Researcher: The target is a DUF6950 family protein from Sphingomonadales.

Target sequence: MAGLVSDPVTAELRRWASEPFGLADDNCGLAVLAYVERALSTPAPAWLSVRLFGRRAARKMIRDRRAFIDASLLAMQQLGCAPTEHPLRGDVGLVDLDGSGLTACICLGNDRWAARGDRAVVIQSAEPAFAWRVPCPRP

Starting binder: MLLILKFPIDENKIDENGRVKIEHKGKVYYVKPYIKNGKYMVEVELNEDGEKVPDIEEAEEIFDKYYLN

Co-folded model of the target and the binder:
Amino acid sequence: MAGLVSDPVTAELRRWASEPFGLADDNCGLAVLAYVERALSTPAPAWLSVRLFGRRAARKMIRDRRAFIDASLLAMQQLGCAPTEHPLRGDVGLVDLDGSGLTACICLGNDRWAARGDRAVVIQSAEPAFAWRVPCPRP
Amino acid sequence: MLLILKFPIDENKIDENGRVKIEHKGKVYYVKPYIKNGKYMVEVELNEDGEKVPDIEEAEEIFDKYYLN
Repeated sequence: MAGLVSDPVTAELRRWASEPFGLADDNCGLAVLAYVERALSTPAPAWLSVRLFGRRAARKMIRDRRAFIDASLLAMQQLGCAPTEHPLRGDVGLVDLDGSGLTACICLGNDRWAARGDRAVVIQSAEPAFAWRVPCPRP
Repeated sequence: MLLILKFPIDENKIDENGRVKIEHKGKVYYVKPYIKNGKYMVEVELNEDGEKVPDIEEAEEIFDKYYLN
């Protein structure tokens, strides 16, 4: 059925695939944060995205895995997303996709994780290092 | 924008030319595996028409066909 309303995960991945990866969005954390904000129907405070995942902070985190983990923990705590050991479709996490460090991802279910890259949406089977429950209320 | 799928593959699926055959909807992809953490991995690029928005549901079907966890 063409034009059927997709679940929030599919909708977000389509958004990723159709939008260019800009300088302000060359951070996988910002892409996942935007998804969480939409899924919760609650915008995060502007200071959170700028301070933790802005261009200057993102440059620092590319070289500092601990800083990226800490920023992610703080962001998830501020958004009320509890840790989970059993991620479900719609949850988020930090996943080592290519051995280049942790990447922020959306869970598709069945151990599948999606990340926004600069040229591609990447979907990969993996075990996350961290995962958080994103409650997806129905509007 | 490209849609890239990455999943592990059994070593016995690698042919004599060092490639893995992936079939989907009558199309065949021969991809070269790479090694990550001691496992053979394949990377499949989907965006066959170049002008279309990638079909996310179709990508999930390929995962279902070739890899279930």

Modeller: All the structures and outcomes here are computed predictions, with no experimental check.

Researcher: Is the binder with K36→L predicted to bind worse than the starting design?

Modeller: No, they're comparable, so the start remains our baseline. K36, on the binder's fourth strand, hydrogen-bonds to the backbone of target D96 and L97 and rests against D98. Leucine cannot make those bonds and only grazes target L97 and Q124. The lysine's contacts seem to add little in this design.

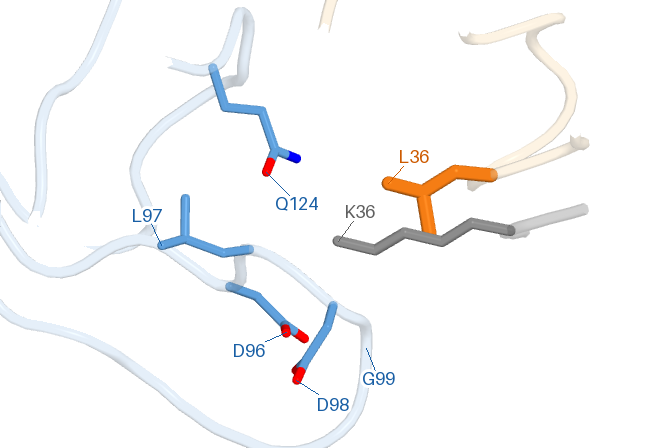
K36→L near target D96, L97, D98 and Q124, with the old side chain gray, the new one orange and target residues blue. Each close-up shows one of several predicted models, with close polar atoms joined by dashes; a bond that most other predictions lack is treated as absent in the text.

Researcher: With L2→V and E43→R together, would the binder be expected to hold on more firmly?

Modeller: Yes, more firmly, and this becomes the baseline. On the binder's first strand, valine keeps the backbone hydrogen bonds to target R119 and V121 but loses leucine's packing against A120. Position 43, on the fifth strand, has no lasting target contact with either side chain. Binder F63 also loses touch with target Q124. Valine suits strands, which may help, but the contacts don't explain the gain, and neither mutation can be credited alone.

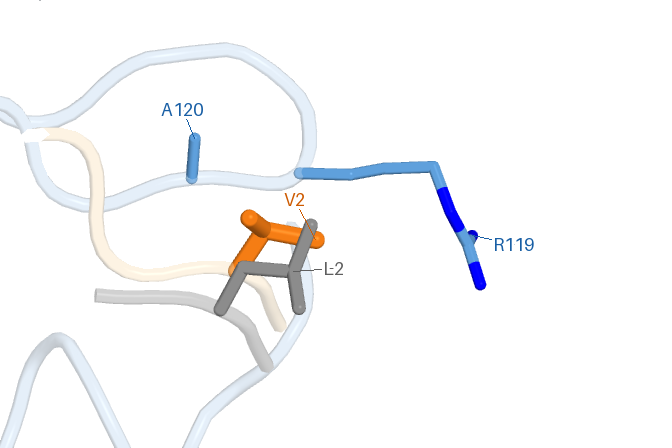
L2→V beside target R119 and A120.

Researcher: Tell me what L3→G does to predicted affinity.

Modeller: It lowers it. Binder L3, in the first strand, lies against target V121 and I123, while glycine only brushes V121. Removing the side chain probably uncovers that hydrophobic patch and loosens a strand that must pair with the target.

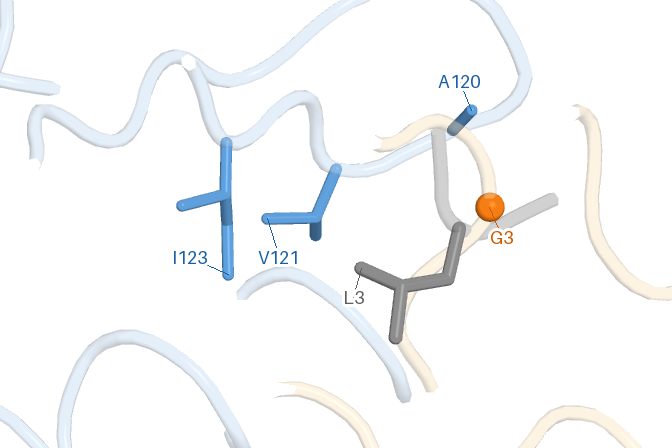
L3→G with target A120, V121 and I123.

Researcher: Is the design with K6→R and F7→L worse at binding than the baseline in the model?

Modeller: Yes, worse. Both sit in the first strand. K6 hydrogen-bonds to the backbone of target D98 and pairs, backbone to backbone, with I123 and S125. Arginine keeps the I123 pairing and packs against V122 and Q124, but loses the bonds to D98 and S125. F7 skims target S125, whereas leucine makes no stable contact. Binder Y34 also loses its hydrogen bond and packing with D98, and K36 its salt bridge there. Disruption around D98 is a plausible cause, though either mutation could be responsible.

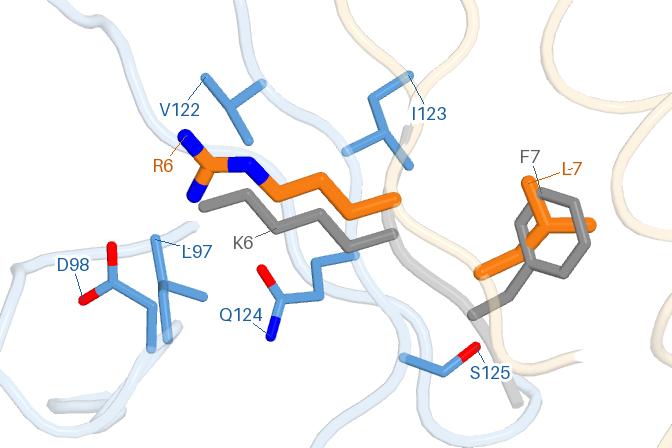
K6→R and F7→L near target D98 and V122 through S125.

Researcher: Would F63→N give a firmer predicted hold?

Modeller: No, a weaker one. F63, on the binder's helix, packs against target R112 and I123. Asparagine still reaches R112 but leaves I123. A small polar amide is probably a poor substitute for a ring beside that hydrophobic side chain.

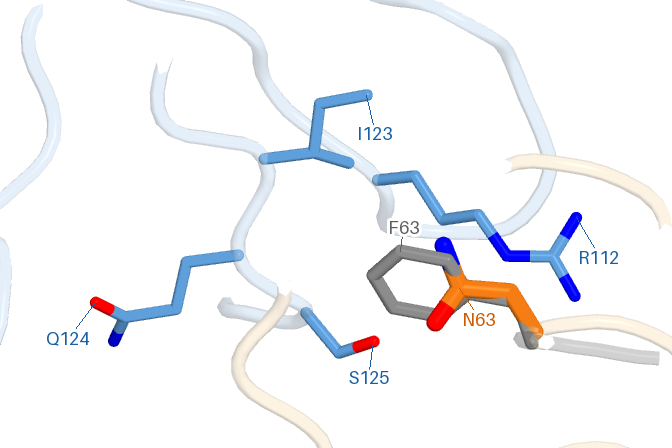
F63→N with target R112, I123 and Q124.

Researcher: What do I4→K and K36→R together do to computed affinity?

Modeller: They lower it sharply, and the model finds no convincing bound arrangement. In the baseline, first-strand I4 packs against target A120 and V122, and its backbone pairs with V121 and I123. K36 bonds to the backbone of target D96 and forms a salt bridge with D98. Arginine preserves that positive charge, whereas lysine at 4 brings charge into a hydrophobic contact. I suspect I4→K more, but this design doesn't separate them.

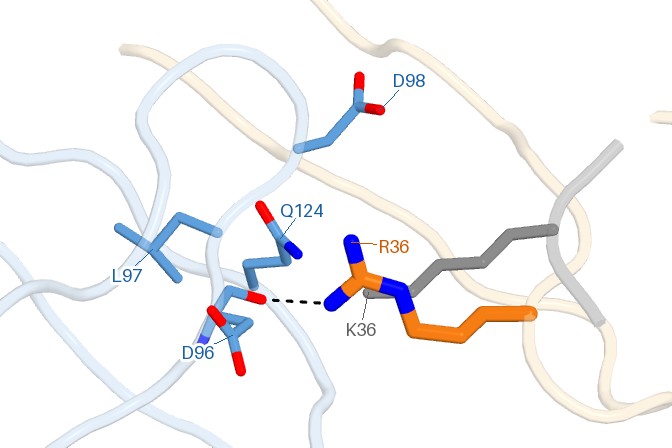
K36→R near target D96, L97 and D98.

Researcher: Is the variant with V2→L and E60→D predicted to bind worse than the baseline?

Modeller: No, about equally, and the baseline stays. Leucine at 2 keeps the backbone bonds and regains its contact with target A120. On the binder's helix, E60 forms a salt bridge with target R89, and the shorter aspartate pairs with R112 instead. Either acid apparently finds an arginine partner, although the two mutations could be offsetting each other.

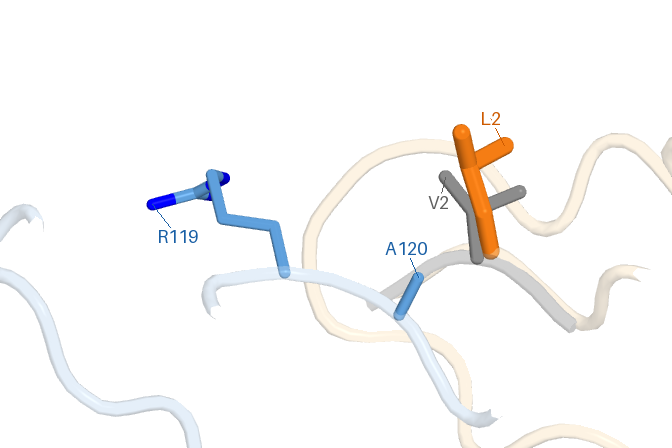
V2→L beside target R119 and A120.

Researcher: If the binder carried L5→F, would its modelled grip be firmer?

Modeller: No, less firm. Leucine and phenylalanine both pack against target I123 from the first strand, so the contacts don't explain the loss. The larger, flat ring may simply fit less well.

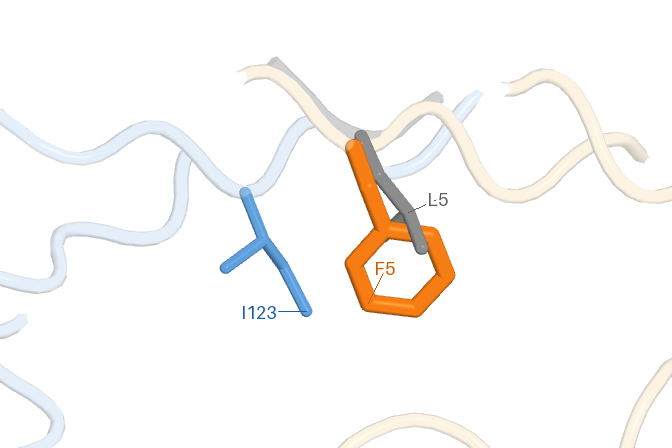
L5→F against target I123.

Researcher: Tell me how E60→Y affects predicted affinity.

Modeller: It lowers it. Tyrosine packs against target L108 and R112 but gives up the salt bridge to R89. With two target arginines nearby, negative charge seems to be worth more at this helix position than added packing.

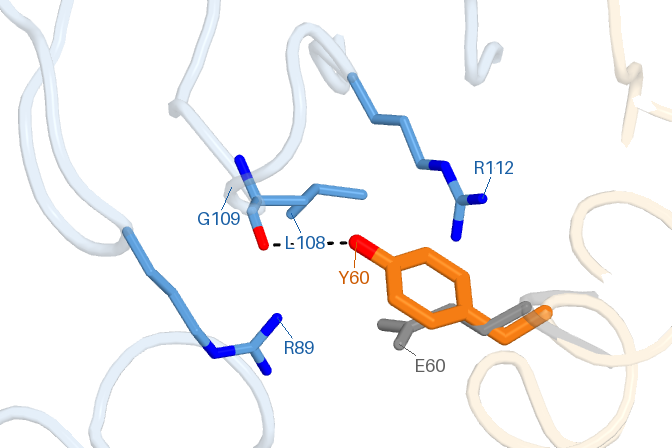
E60→Y among target R89, L108 and R112.

Researcher: Does the design with E60→G and D64→M bind worse than the baseline in the predictions?

Modeller: Yes, far worse, with no reliable placement on the target. These mutations remove the helix acids that pair with target R89 and R112, respectively. Glycine also tends to destabilize helices. Lost charge pairing and a floppier helix could both contribute, and I can't divide the blame.

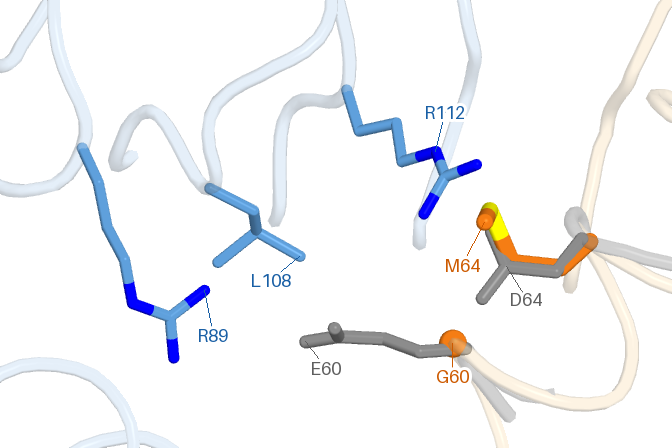
E60→G and D64→M laid onto the earlier design's pose, near target R89, L108 and R112.

Researcher: Would E60→W be expected to hold the target more firmly?

Modeller: No, much less firmly, and the binder's position becomes uncertain. Like tyrosine, tryptophan cannot replace the salt bridge to target R89. Its greater bulk may also crowd the interface, which could account for the larger loss.

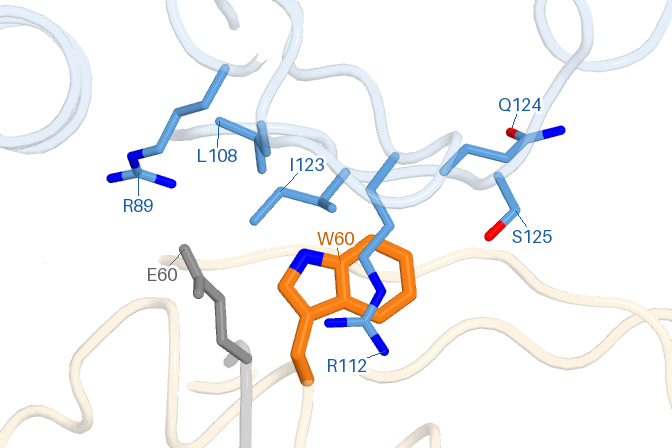
E60→W near target R89, L108 and R112.

Researcher: What happens to computed affinity with F63→A and D64→S?

Modeller: It falls steeply, leaving no trustworthy complex. Alanine removes the ring that rests on target R112 and I123, and serine removes the charge that pairs with R112. The drop exceeds that of F63→N, but position 63 now has a different replacement, so I can't assign the difference to D64→S.

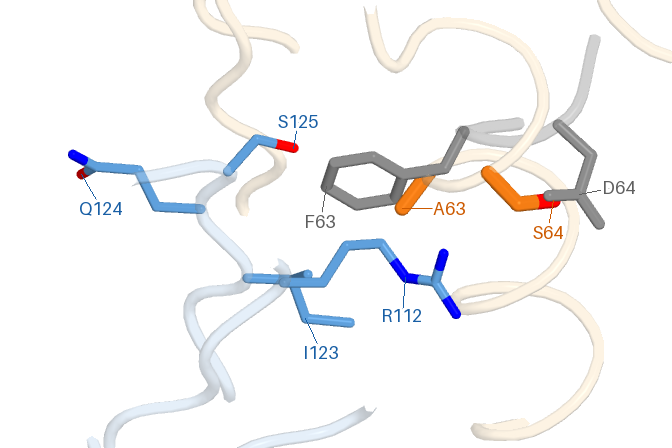
F63→A and D64→S near target R112 and I123.

Researcher: Is the variant with A59→R and E60→F predicted to be worse at binding than the baseline?

Modeller: Yes, much worse, and the model can't place it with confidence. Binder A59, on the helix, only just reaches target I123. Arginine there adds bulk and positive charge, while phenylalanine at 60 removes the partner for target R89. The loss fits the other aromatic replacements at 60, so the arginine's own effect is unknown.

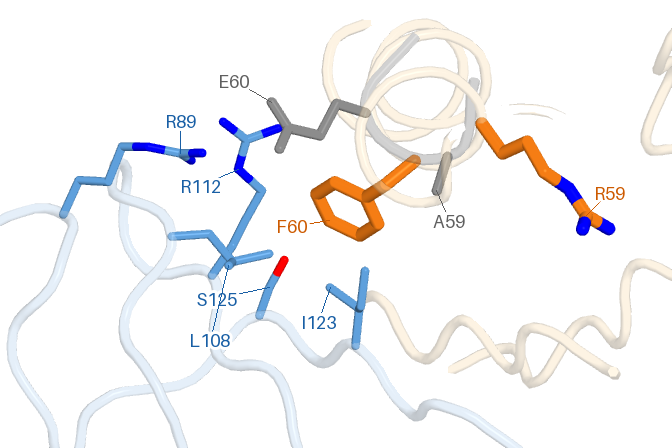
A59→R and E60→F near target R89, R112 and I123.

Researcher: With F7→K, would the predicted hold be firmer?

Modeller: No, far weaker, with no dependable binding arrangement. Binder F7 makes only glancing contact with target S125, too little to explain this. The ring may support the binder's own fold or position its first strand. That would also fit the loss in the design containing F7→L.

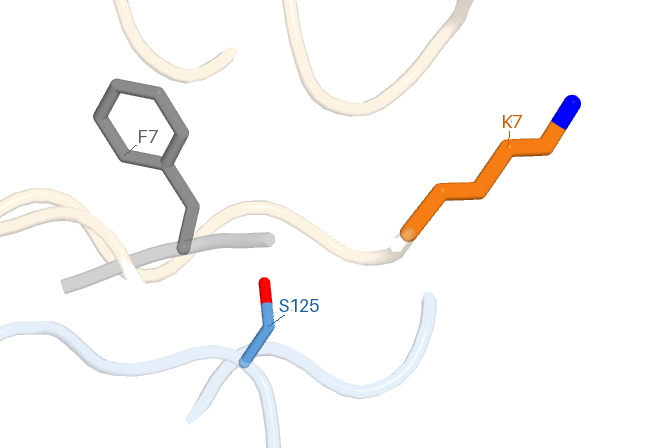
F7→K laid onto the earlier design's pose, near target S125.

Researcher: Tell me what Y67→E does to predicted affinity.

Modeller: It raises it greatly, making this the new baseline. Y67, in the loop after the binder's helix, has no persistent target contact in the previous baseline. Glutamate forms a salt bridge with target R112 and a hydrogen bond to S125. The gain probably comes from putting a largely idle position to work, with a charge that complements the arginine.

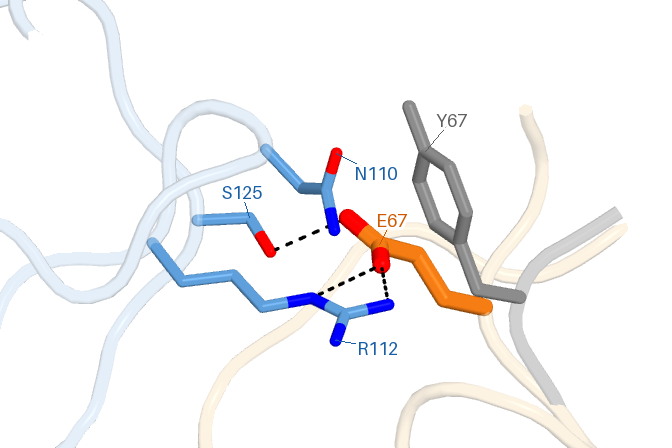
Y67→E with target N110, R112 and S125.

Researcher: Is the M1→F variant expected to bind worse than the baseline?

Modeller: No, better, so it is carried forward. M1, just ahead of the binder's first strand, packs against target A17, R119 and A120. Phenylalanine keeps these contacts and reaches V121 too, although binder I4 loses its contact with A120. The ring likely covers this largely nonpolar surface more fully.

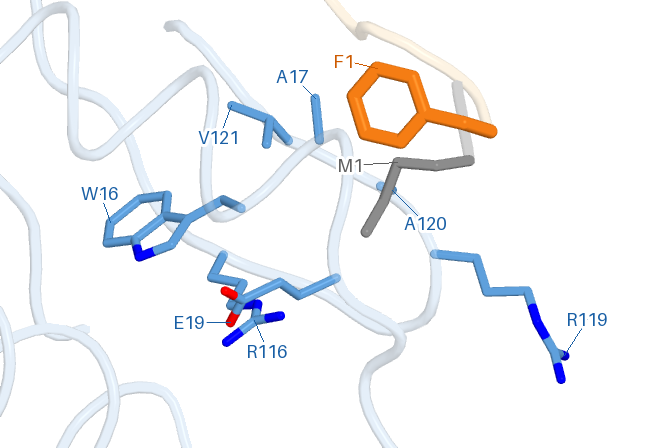
M1→F with target A17, R119, A120 and V121.

Researcher: Which design is best overall?

Modeller: The one combining M1→F, L2→V, E43→R and Y67→E. It is predicted to bind far better than the start, with a confidently modelled interface.

Final binder: FVLILKFPIDENKIDENGRVKIEHKGKVYYVKPYIKNGKYMVRVELNEDGEKVPDIEEAEEIFDKYELN

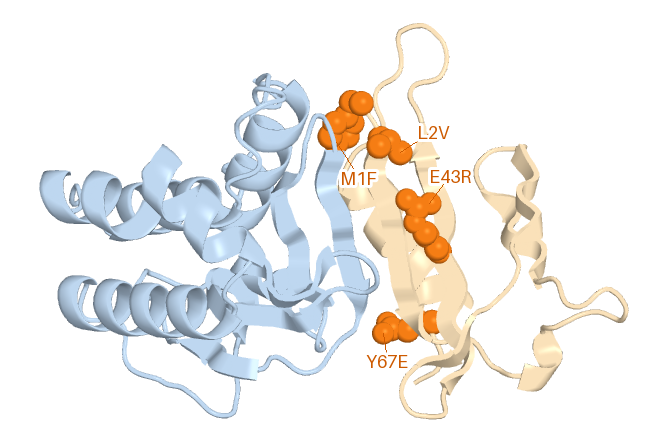
The final complex, with the target pale blue, the binder pale orange and side chains that differ from the start as orange spheres.

Researcher: What does this target want from a binder?

Modeller: The predictions favor a strand whose backbone, at binder positions 2, 4 and 6, pairs with the target from R119 to S125. Around it they favor hydrophobic side chains: phenylalanine at 1, leucine at 3 and 5, and phenylalanine at helix position 63, together covering target V121 and I123. I4 against target V122 also looks worth keeping. Binder K6, Y34 and K36 engage target D98, though K36 is replaceable in the starting design.

They also favor acids facing the target's arginines: binder 60 toward R89, and 64 and 67 toward R112. Binder D55 and E57 pair with target R14, but no design tests their importance.

The changes to avoid are aromatics at 60, glycine at 3, a small polar residue at 63, phenylalanine at 5 and probably positive charge at 4. Lysine at 7 is strongly disfavored too, even though the phenylalanine it replaces hardly meets the target.